# Minibinder mutations against a DNA-deoxyinosine glycosylase

The target is a DNA-deoxyinosine glycosylase from Pseudomonadota.

Target sequence: MSIVTSFSPIANKSANVLILGSMPGVISLKENQYYAHPSNGFWRIMASIYGFNAKSDYNIRVNNLILSDIALWDVLRSCERLGSLDSDIRNGSRICNDFKFLFNHCPNIKLIAFNGVEAEKSFNKFVMPQFDIQHLTFIRLPSSSPANTQALKEKILIWRQGLKASTFDQQELKI

Starting binder: MKKEEYIKLLEELMEEYLKKYDDISAEFEYEEAIDFVENSDISDEKAEKSFKEFKKFVEEIEKQR

In silico complex, binder last:
């Protein structure tokens, strides 16, 4: 039986944006780092948007997210089949992370961005009903995974525009 | 190839992979690929290239197991 436990959040009280994946992949679990697969574009996308080096040490990359007021987590804490009983085999079991804890620690989140389709589906099904958070902005971004084969340059444009949805005022100021 | 053909190939690859591996995170990768193809204006030419890129990615996942 393989049981996958997702990582602790990267989070700071000042975070304005929460980026959510579904759960860590095999390479990320092996390396104990978010988005560790070399073909996953997450770090290259974020580095391009927030102005850091995607090839810097992991802890430096994490610190740059925190300094950019980004919280990072996954929706699922674990995803497992419940025993060998037939009633549980077809769908598996999904256990979500404790978002009450996250929202208490990050009270300034205004935007939740989903990195891919499963993150959005799982959050809407299992997390959204627990909270009165309709006032937040929710967006789904093209997955940073190479499974979404959209060109990285296109993903960067979409991610930049989505994550800076509140930066519309900057363009008005500069006319 | 046509969008519908690409989606069918992805579903077949997913089923074949899941016969060999109990790997829910990989299942999410196949679902992501299907969602991208289904919801994009991908041309037939780009679909062929995208499928080759996706197959290479799955081969990399298998090597890392």
């Amino acid at each position: 039986m393989s049981i996958v436990t997702s990582f602790s959040p990267i989070a700071n009280k000042s975070a304005n944006v929460l980026i959510l994946g579904s759960m860590p992949g095999v390479i990320s679990l092996k390396e104990n780092q978010y988005y560790a697969h070399p073909s996953n574009g997450f770090w290259r996308i974020m580095a391009s948007i927030y102005g850091f080096n995607a090839k810097s040490d992991y802890n430096i990359r994490v610190n740059n997210l925190i300094l950019s007021d980004i919280a990072l987590w996954d929706v699922l804490r674990s995803c497992e089949r419940l025993g060998s009983l037939d009633s549980d085999i077809r769908n598996g079991s999904r256990i979500c992370n404790d978002f009450k804890f996250l929202f208490n620690h990050c009270p300034n989140i205004k935007l939740i961005a989903f990195n891919g389709v499963e993150a959005e589906k799982s959050f809407n099904k299992f997390v959204m009903p627990q909270f009165d958070i309709q006032h937040l902005t929710f967006i789904r971004l093209p997955s940073s995974s190479p499974a979404n084969t959209q060109a990285l340059k296109e993903k960067i444009l979409i991610w930049r525009q989505g994550l800076k949805a509140s930066t519309f005022d900057q363009q008005e100021l500069k006319i | 190839m046509k969008k519908e053909e690409y989606i069918k190939l992805l579903e077949e690859l997913m089923e074949e992979y899941l016969k060999k591996y109990d790997d829910i995170s990989a299942e999410f990768e196949y679902e992501e690929a299907i969602d991208f193809v289904e919801n994009s204006d991908i041309s037939d030419e780009k679909a062929e290239k995208s499928f080759k890129e996706f197959k290479k990615f799955v081969e990399e996942i298998e090597k890392q197991r």

All structures and binding changes here are computed predictions, not experimental observations.

Step 1. E32D with R65K is predicted to weaken binding. In the binder's second helix, E32 lies against the target's G116 and S143 and hydrogen-bonds to the V117 backbone. The shorter aspartate keeps these contacts and adds E118, while terminal K65 only grazes the target's V26. Binder E29 loses contact with target A147, and binder F36 with target T149, which may outweigh the gains. The starting design stays.

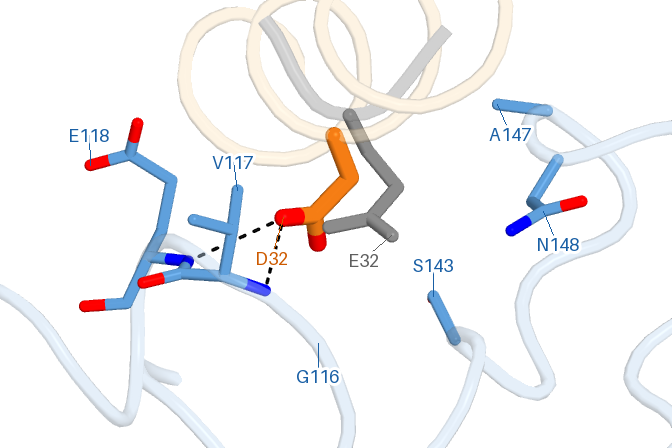
E32D near the target's G116, V117, E118 and S143, with the old side chain gray, the new one orange and target residues blue. In every panel, a dashed line is a polar contact in that particular model; only those that persist from model to model count as bonds in the text.

Step 2. D22E with E32K makes the design much less likely to bind, by the model. Binder loop residue D22 forms a salt bridge with the target's R81, and glutamate keeps its charge. Lysine reverses the charge at 32 and cannot accept hydrogen bonds from the target's backbone. That is a plausible cause, but the variant has no reliable placement to inspect.

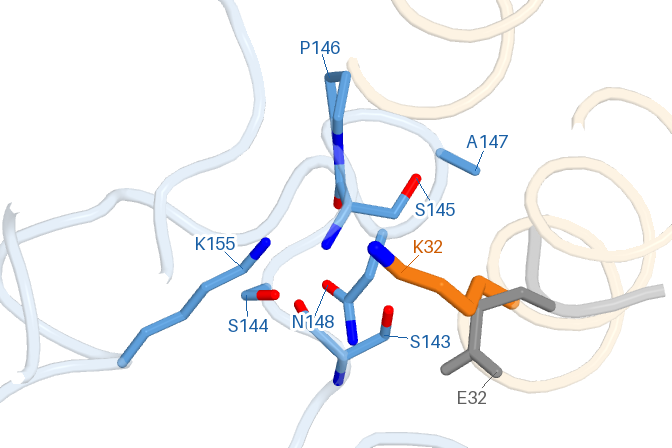
E32K overlaid on the earlier pose, near the target's S143, S145 and A147.

Step 3. E29L and D35A, both in the second helix, are predicted to weaken binding sharply. E29 hydrogen-bonds to the target's S145, and D35 rests on its V117 and pairs with its R140. Nonpolar side chains can make neither polar link, which may be why the model finds no convincing complex.

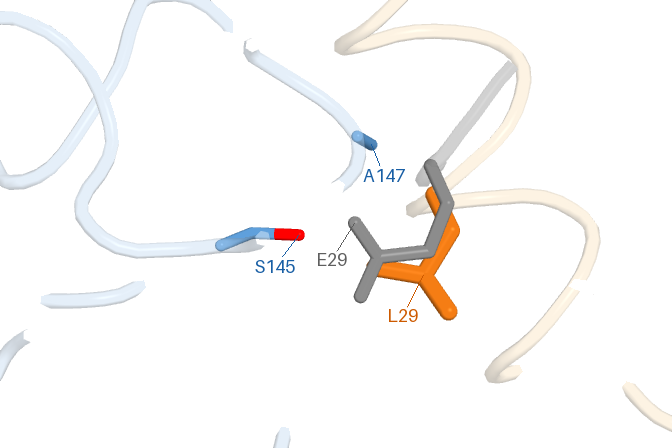
E29L beside the target's S145 and A147.

Step 4. With A33V and F57Q, binding is much less likely, by the model. Binder A33 sits against the target's A147, while F57, in the third helix, covers the target's H37, P146 and A147. Valine may crowd this spot, and glutamine gives up the ring's broad nonpolar face. The binder's position becomes too uncertain to tell which matters.

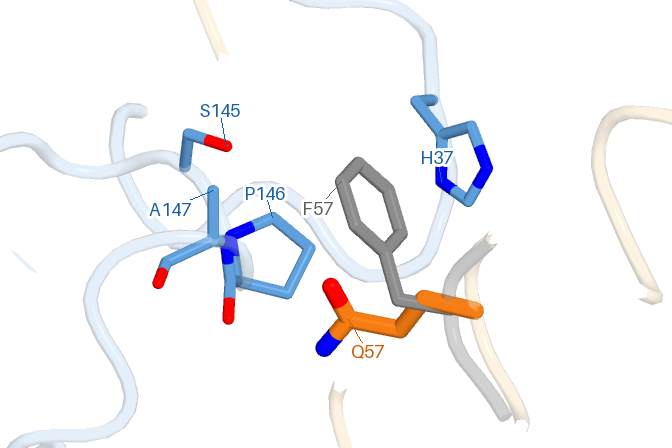
F57Q overlaid on the earlier pose, near the target's H37, P146 and A147.

Step 5. Y6R with F36A is predicted to weaken binding greatly. Y6, in the first helix, has no lasting contact with the target, whereas F36 lies along the target's N148, T149 and Q150. No dependable complex emerges. Losing the ring at 36 is the more direct explanation, though Y6R could disturb the binder's fold.

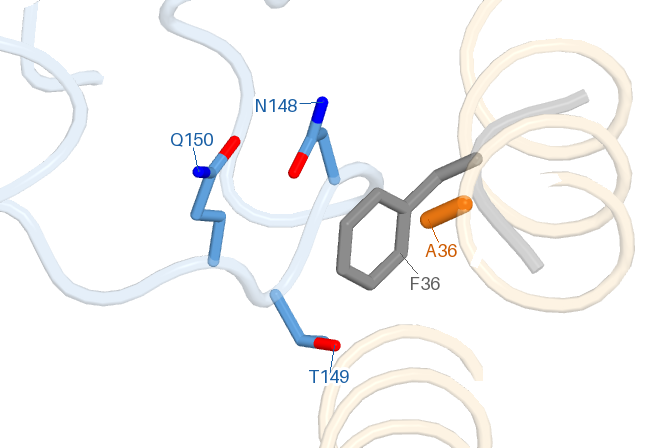
F36A overlaid on the earlier pose, beside the target's N148, T149 and Q150.

Step 6. Pairing E29L with E32H leaves the design far less likely to bind, by the model. These glutamates, a helical turn apart, hydrogen-bond to the target's S145 and V117 backbone, respectively. Removing both carboxylates probably leaves the helix poorly anchored, and its placement is unresolved.

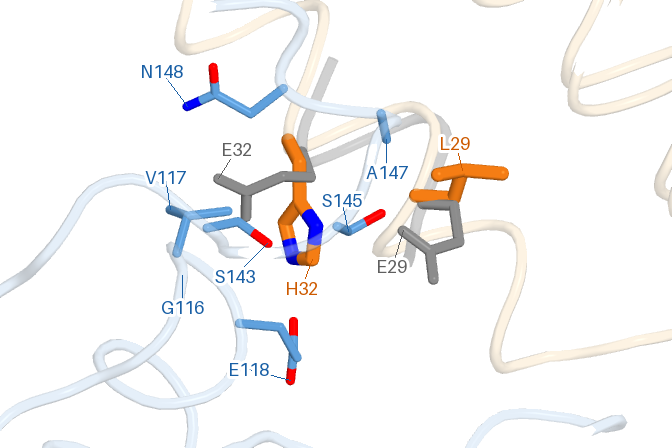
E32H and E29L overlaid on the earlier pose, near the target's V117, S143 and S145.

Step 7. E32T and F57W bring a large predicted weakening of binding. Threonine may be too short to reach the target's V117 backbone as glutamate does, and tryptophan may be too bulky beside the target's H37 and P146. Without a trustworthy pose, both explanations remain guesses.

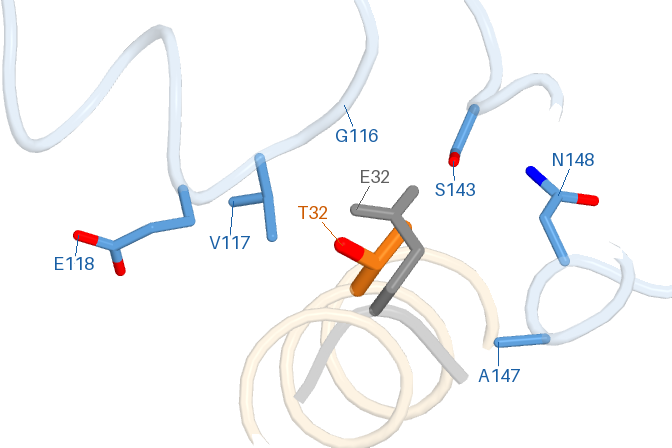
E32T overlaid on the earlier pose, near the target's G116, V117 and S143.

Step 8. The model rates I24M with E32L as much less likely to bind. I24, early in the second helix, touches the target's C79, and methionine keeps that position nonpolar. Leucine at 32 cannot hydrogen-bond to the target's backbone, making it the likelier reason the binder no longer settles into place.

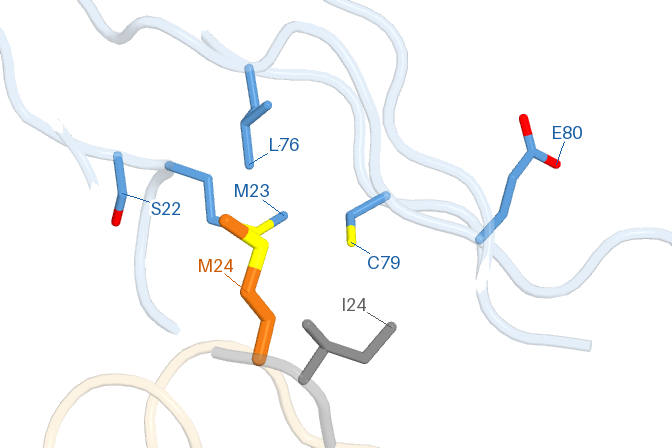
I24M overlaid on the earlier pose, near the target's M23, L76 and C79.

Step 9. E5D with E32D is predicted to weaken binding substantially. Position 5, in the first helix, makes no steady target contact either way. D32 behaves as in step 1, and the same contacts with the target's A147 and T149 disappear. The salt bridge from binder D22 to target R81 also goes, which may partly explain the larger drop.

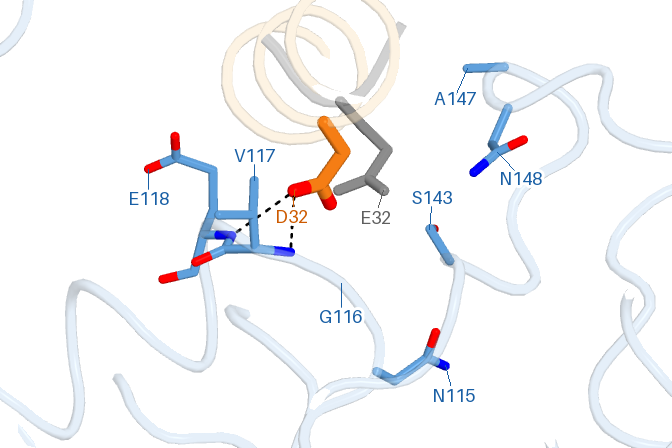
E32D near the target's G116, V117, E118 and S143.

Step 10. F28L with K46R is predicted to strengthen binding. In the second helix, F28 touches the target's S22, M23, L76, R94 and E118, whereas the smaller leucine keeps only M23. In the third helix, R46 hydrogen-bonds to the target's T149 backbone, where lysine had no steady contact. Binder E31 gains a salt bridge to target R94, although D35 loses its link to target R140. The new hydrogen bond or the room freed near R94 could be responsible. Both mutations are carried forward.

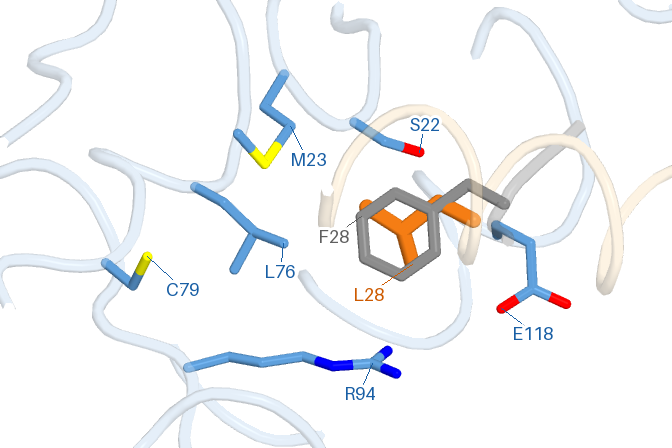
F28L among the target's S22, M23, L76, R94 and E118.

Step 11. Against the new best design so far, L28F with D35N is predicted to weaken binding severely. The ring returns beside the target's M23, and asparagine removes the charge of D35, which now pairs with the target's K121. The model cannot place this variant with confidence. The starting design accommodates F28, so the lost charge may contribute.

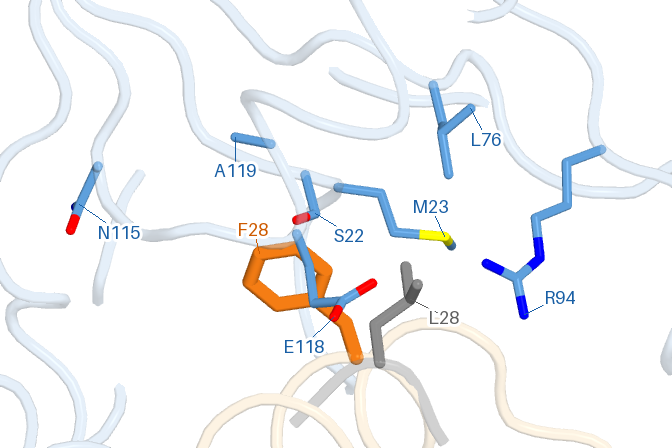
L28F overlaid on the earlier pose, near the target's M23, R94 and E118.

Step 12. D35S with F36Y is far less likely to bind, by the model. Tyrosine keeps phenylalanine's contacts with the target's N148, T149 and Q150. Serine, however, loses the salt bridge to the target's K121 and only brushes its V117. This points to position 35, though a cost from tyrosine's hydroxyl cannot be excluded.

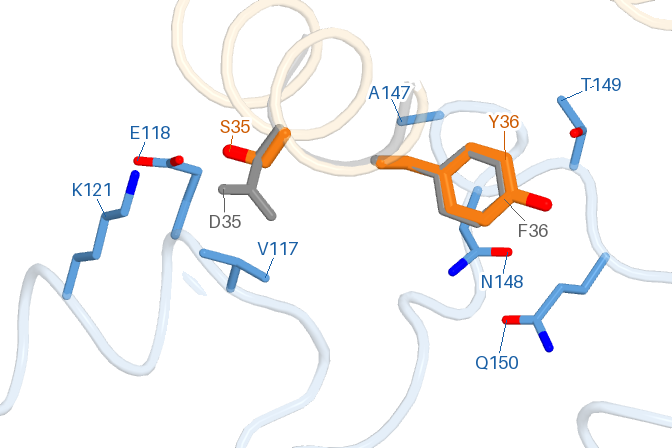
F36Y and D35S near the target's V117, K121 and N148 to Q150.

Step 13. Together, F36I and F57W are predicted to weaken binding markedly. Isoleucine replaces the flat ring along the target's N148 to Q150 with a branched chain, and tryptophan enlarges the ring against its H37 and P146. Both are hydrophobic, yet no credible pose results, suggesting that shape matters at one or both sites.

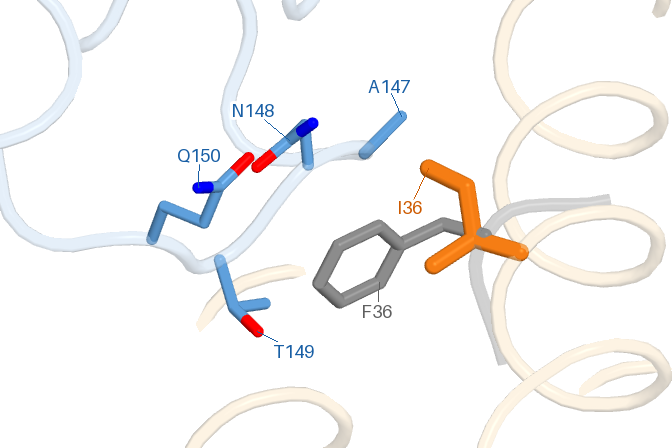
F36I overlaid on the earlier pose, beside the target's N148, T149 and Q150.

Step 14. E29H with R46H makes binding much less likely, by the model. E29 hydrogen-bonds to the target's S145 and R46 to its T149 backbone, so both grip the same loop. Histidine is mostly uncharged and has less reach, so it may replace neither. The variant's own contacts are too uncertain to read.

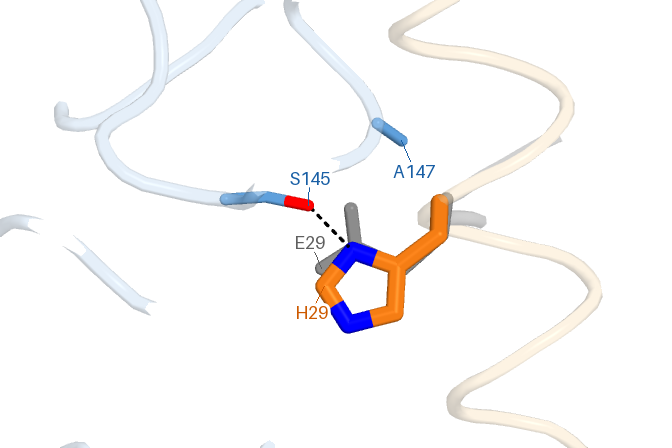
E29H beside the target's S145 and A147.

Step 15. L13E with R65F is predicted to strengthen binding. Position 13, in the first helix, has no steady target contact before or after. At the binder's end, R65 already touches the target's V26, and phenylalanine offers that valine a nonpolar face. Binder D23 and Q64 also come to touch V26, while E31 loses its salt bridge to target R94. Better burial of V26 is a reasonable inference, but L13E may contribute indirectly. This becomes the best design so far.

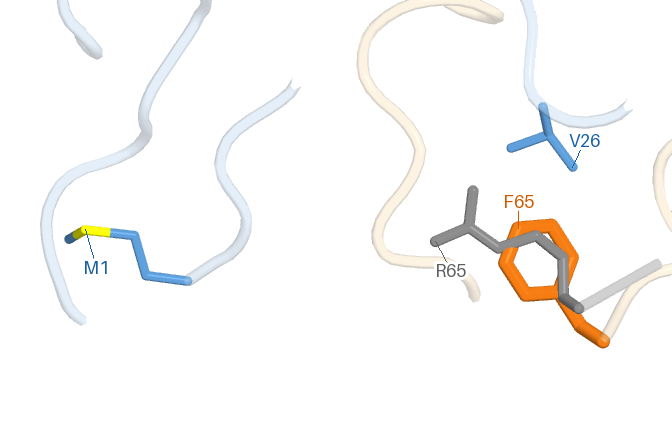
R65F near the target's M1 and V26.

Step 16. D22P with F57Y is predicted to weaken binding. D22 now hydrogen-bonds to the backbone of the target's S2, and proline loses that contact. Tyrosine at 57 touches the target's P146 and A147 but lets go of H37, as do binder E60 and I61, and the binder shifts. Either lost anchor could account for the result, and neither mutation is kept.

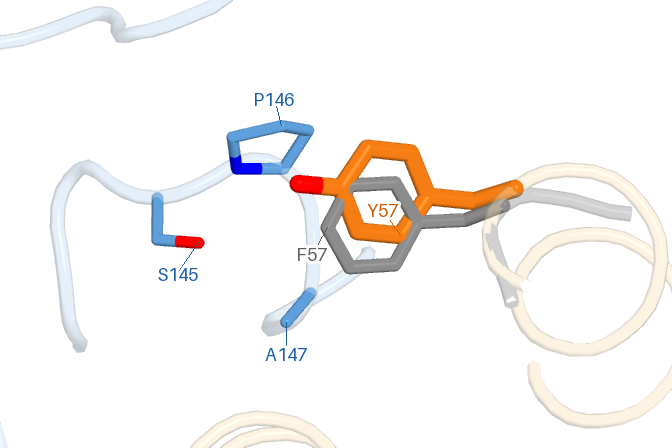
F57Y near the target's S145, P146 and A147, with the old binder overlaid on the new pose.

Step 17. With D23Q and F36L, the design is far less likely to bind, by the model. Binder loop residue D23 touches the target's V26, and glutamine lengthens it and removes its charge. Leucine may cover the target's N148 to Q150 less well than a ring does. No firm pose is available to separate these effects.

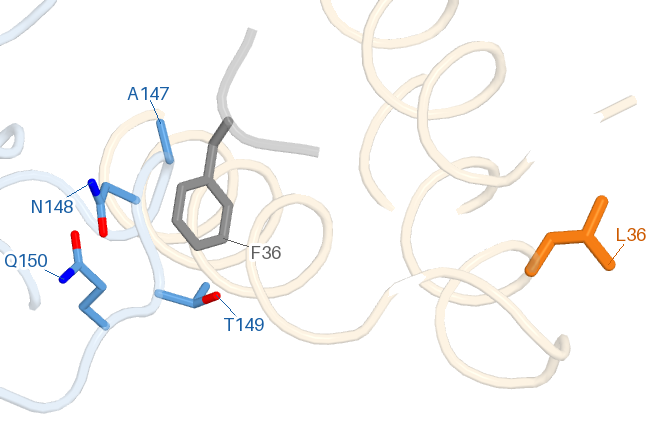
F36L overlaid on the earlier pose, beside the target's N148, T149 and Q150.

The best design overall comes from step 15 and carries L13E, F28L, K46R and R65F. It is predicted to bind much more strongly than the starting design, with a confidently modelled interface.

Final binder: MKKEEYIKLLEEEMEEYLKKYDDISAELEYEEAIDFVENSDISDERAEKSFKEFKKFVEEIEKQF

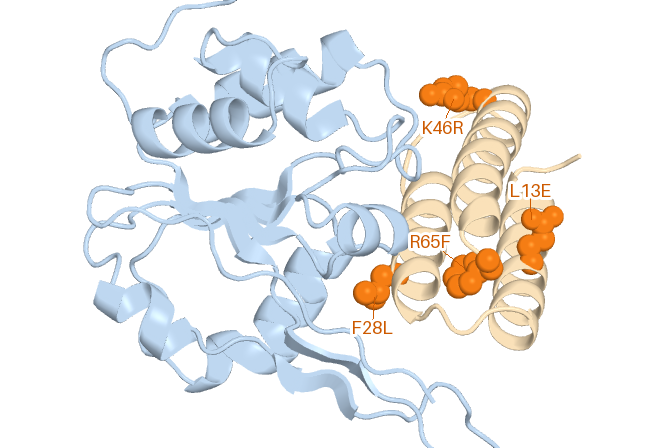
The final complex, with the target pale blue, the binder pale orange and side chains that differ from the start as orange spheres.

The predictions favor a binder whose second and third helices grip the target's loop from S143 to Q150. On the binder, that means glutamate at 29 for target S145, glutamate at 32 for the backbone of target V117 and E118, and aspartate at 35 beside target V117. It also means a small alanine at 33 against target A147, phenylalanine at 36 along target N148 to Q150, and phenylalanine at 57 on target H37 and P146. Around this core, the favored design has leucine at 28 on target M23, arginine at 46 reaching the target's T149 backbone, and phenylalanine at 65 on target V26.

The predictions disfavor removing the acids at 29, 32 or 35, shortening E32, and replacing F36 or F57, even with another aromatic residue. Because the mutations come in pairs, each of these preferences is an inference rather than an isolated effect.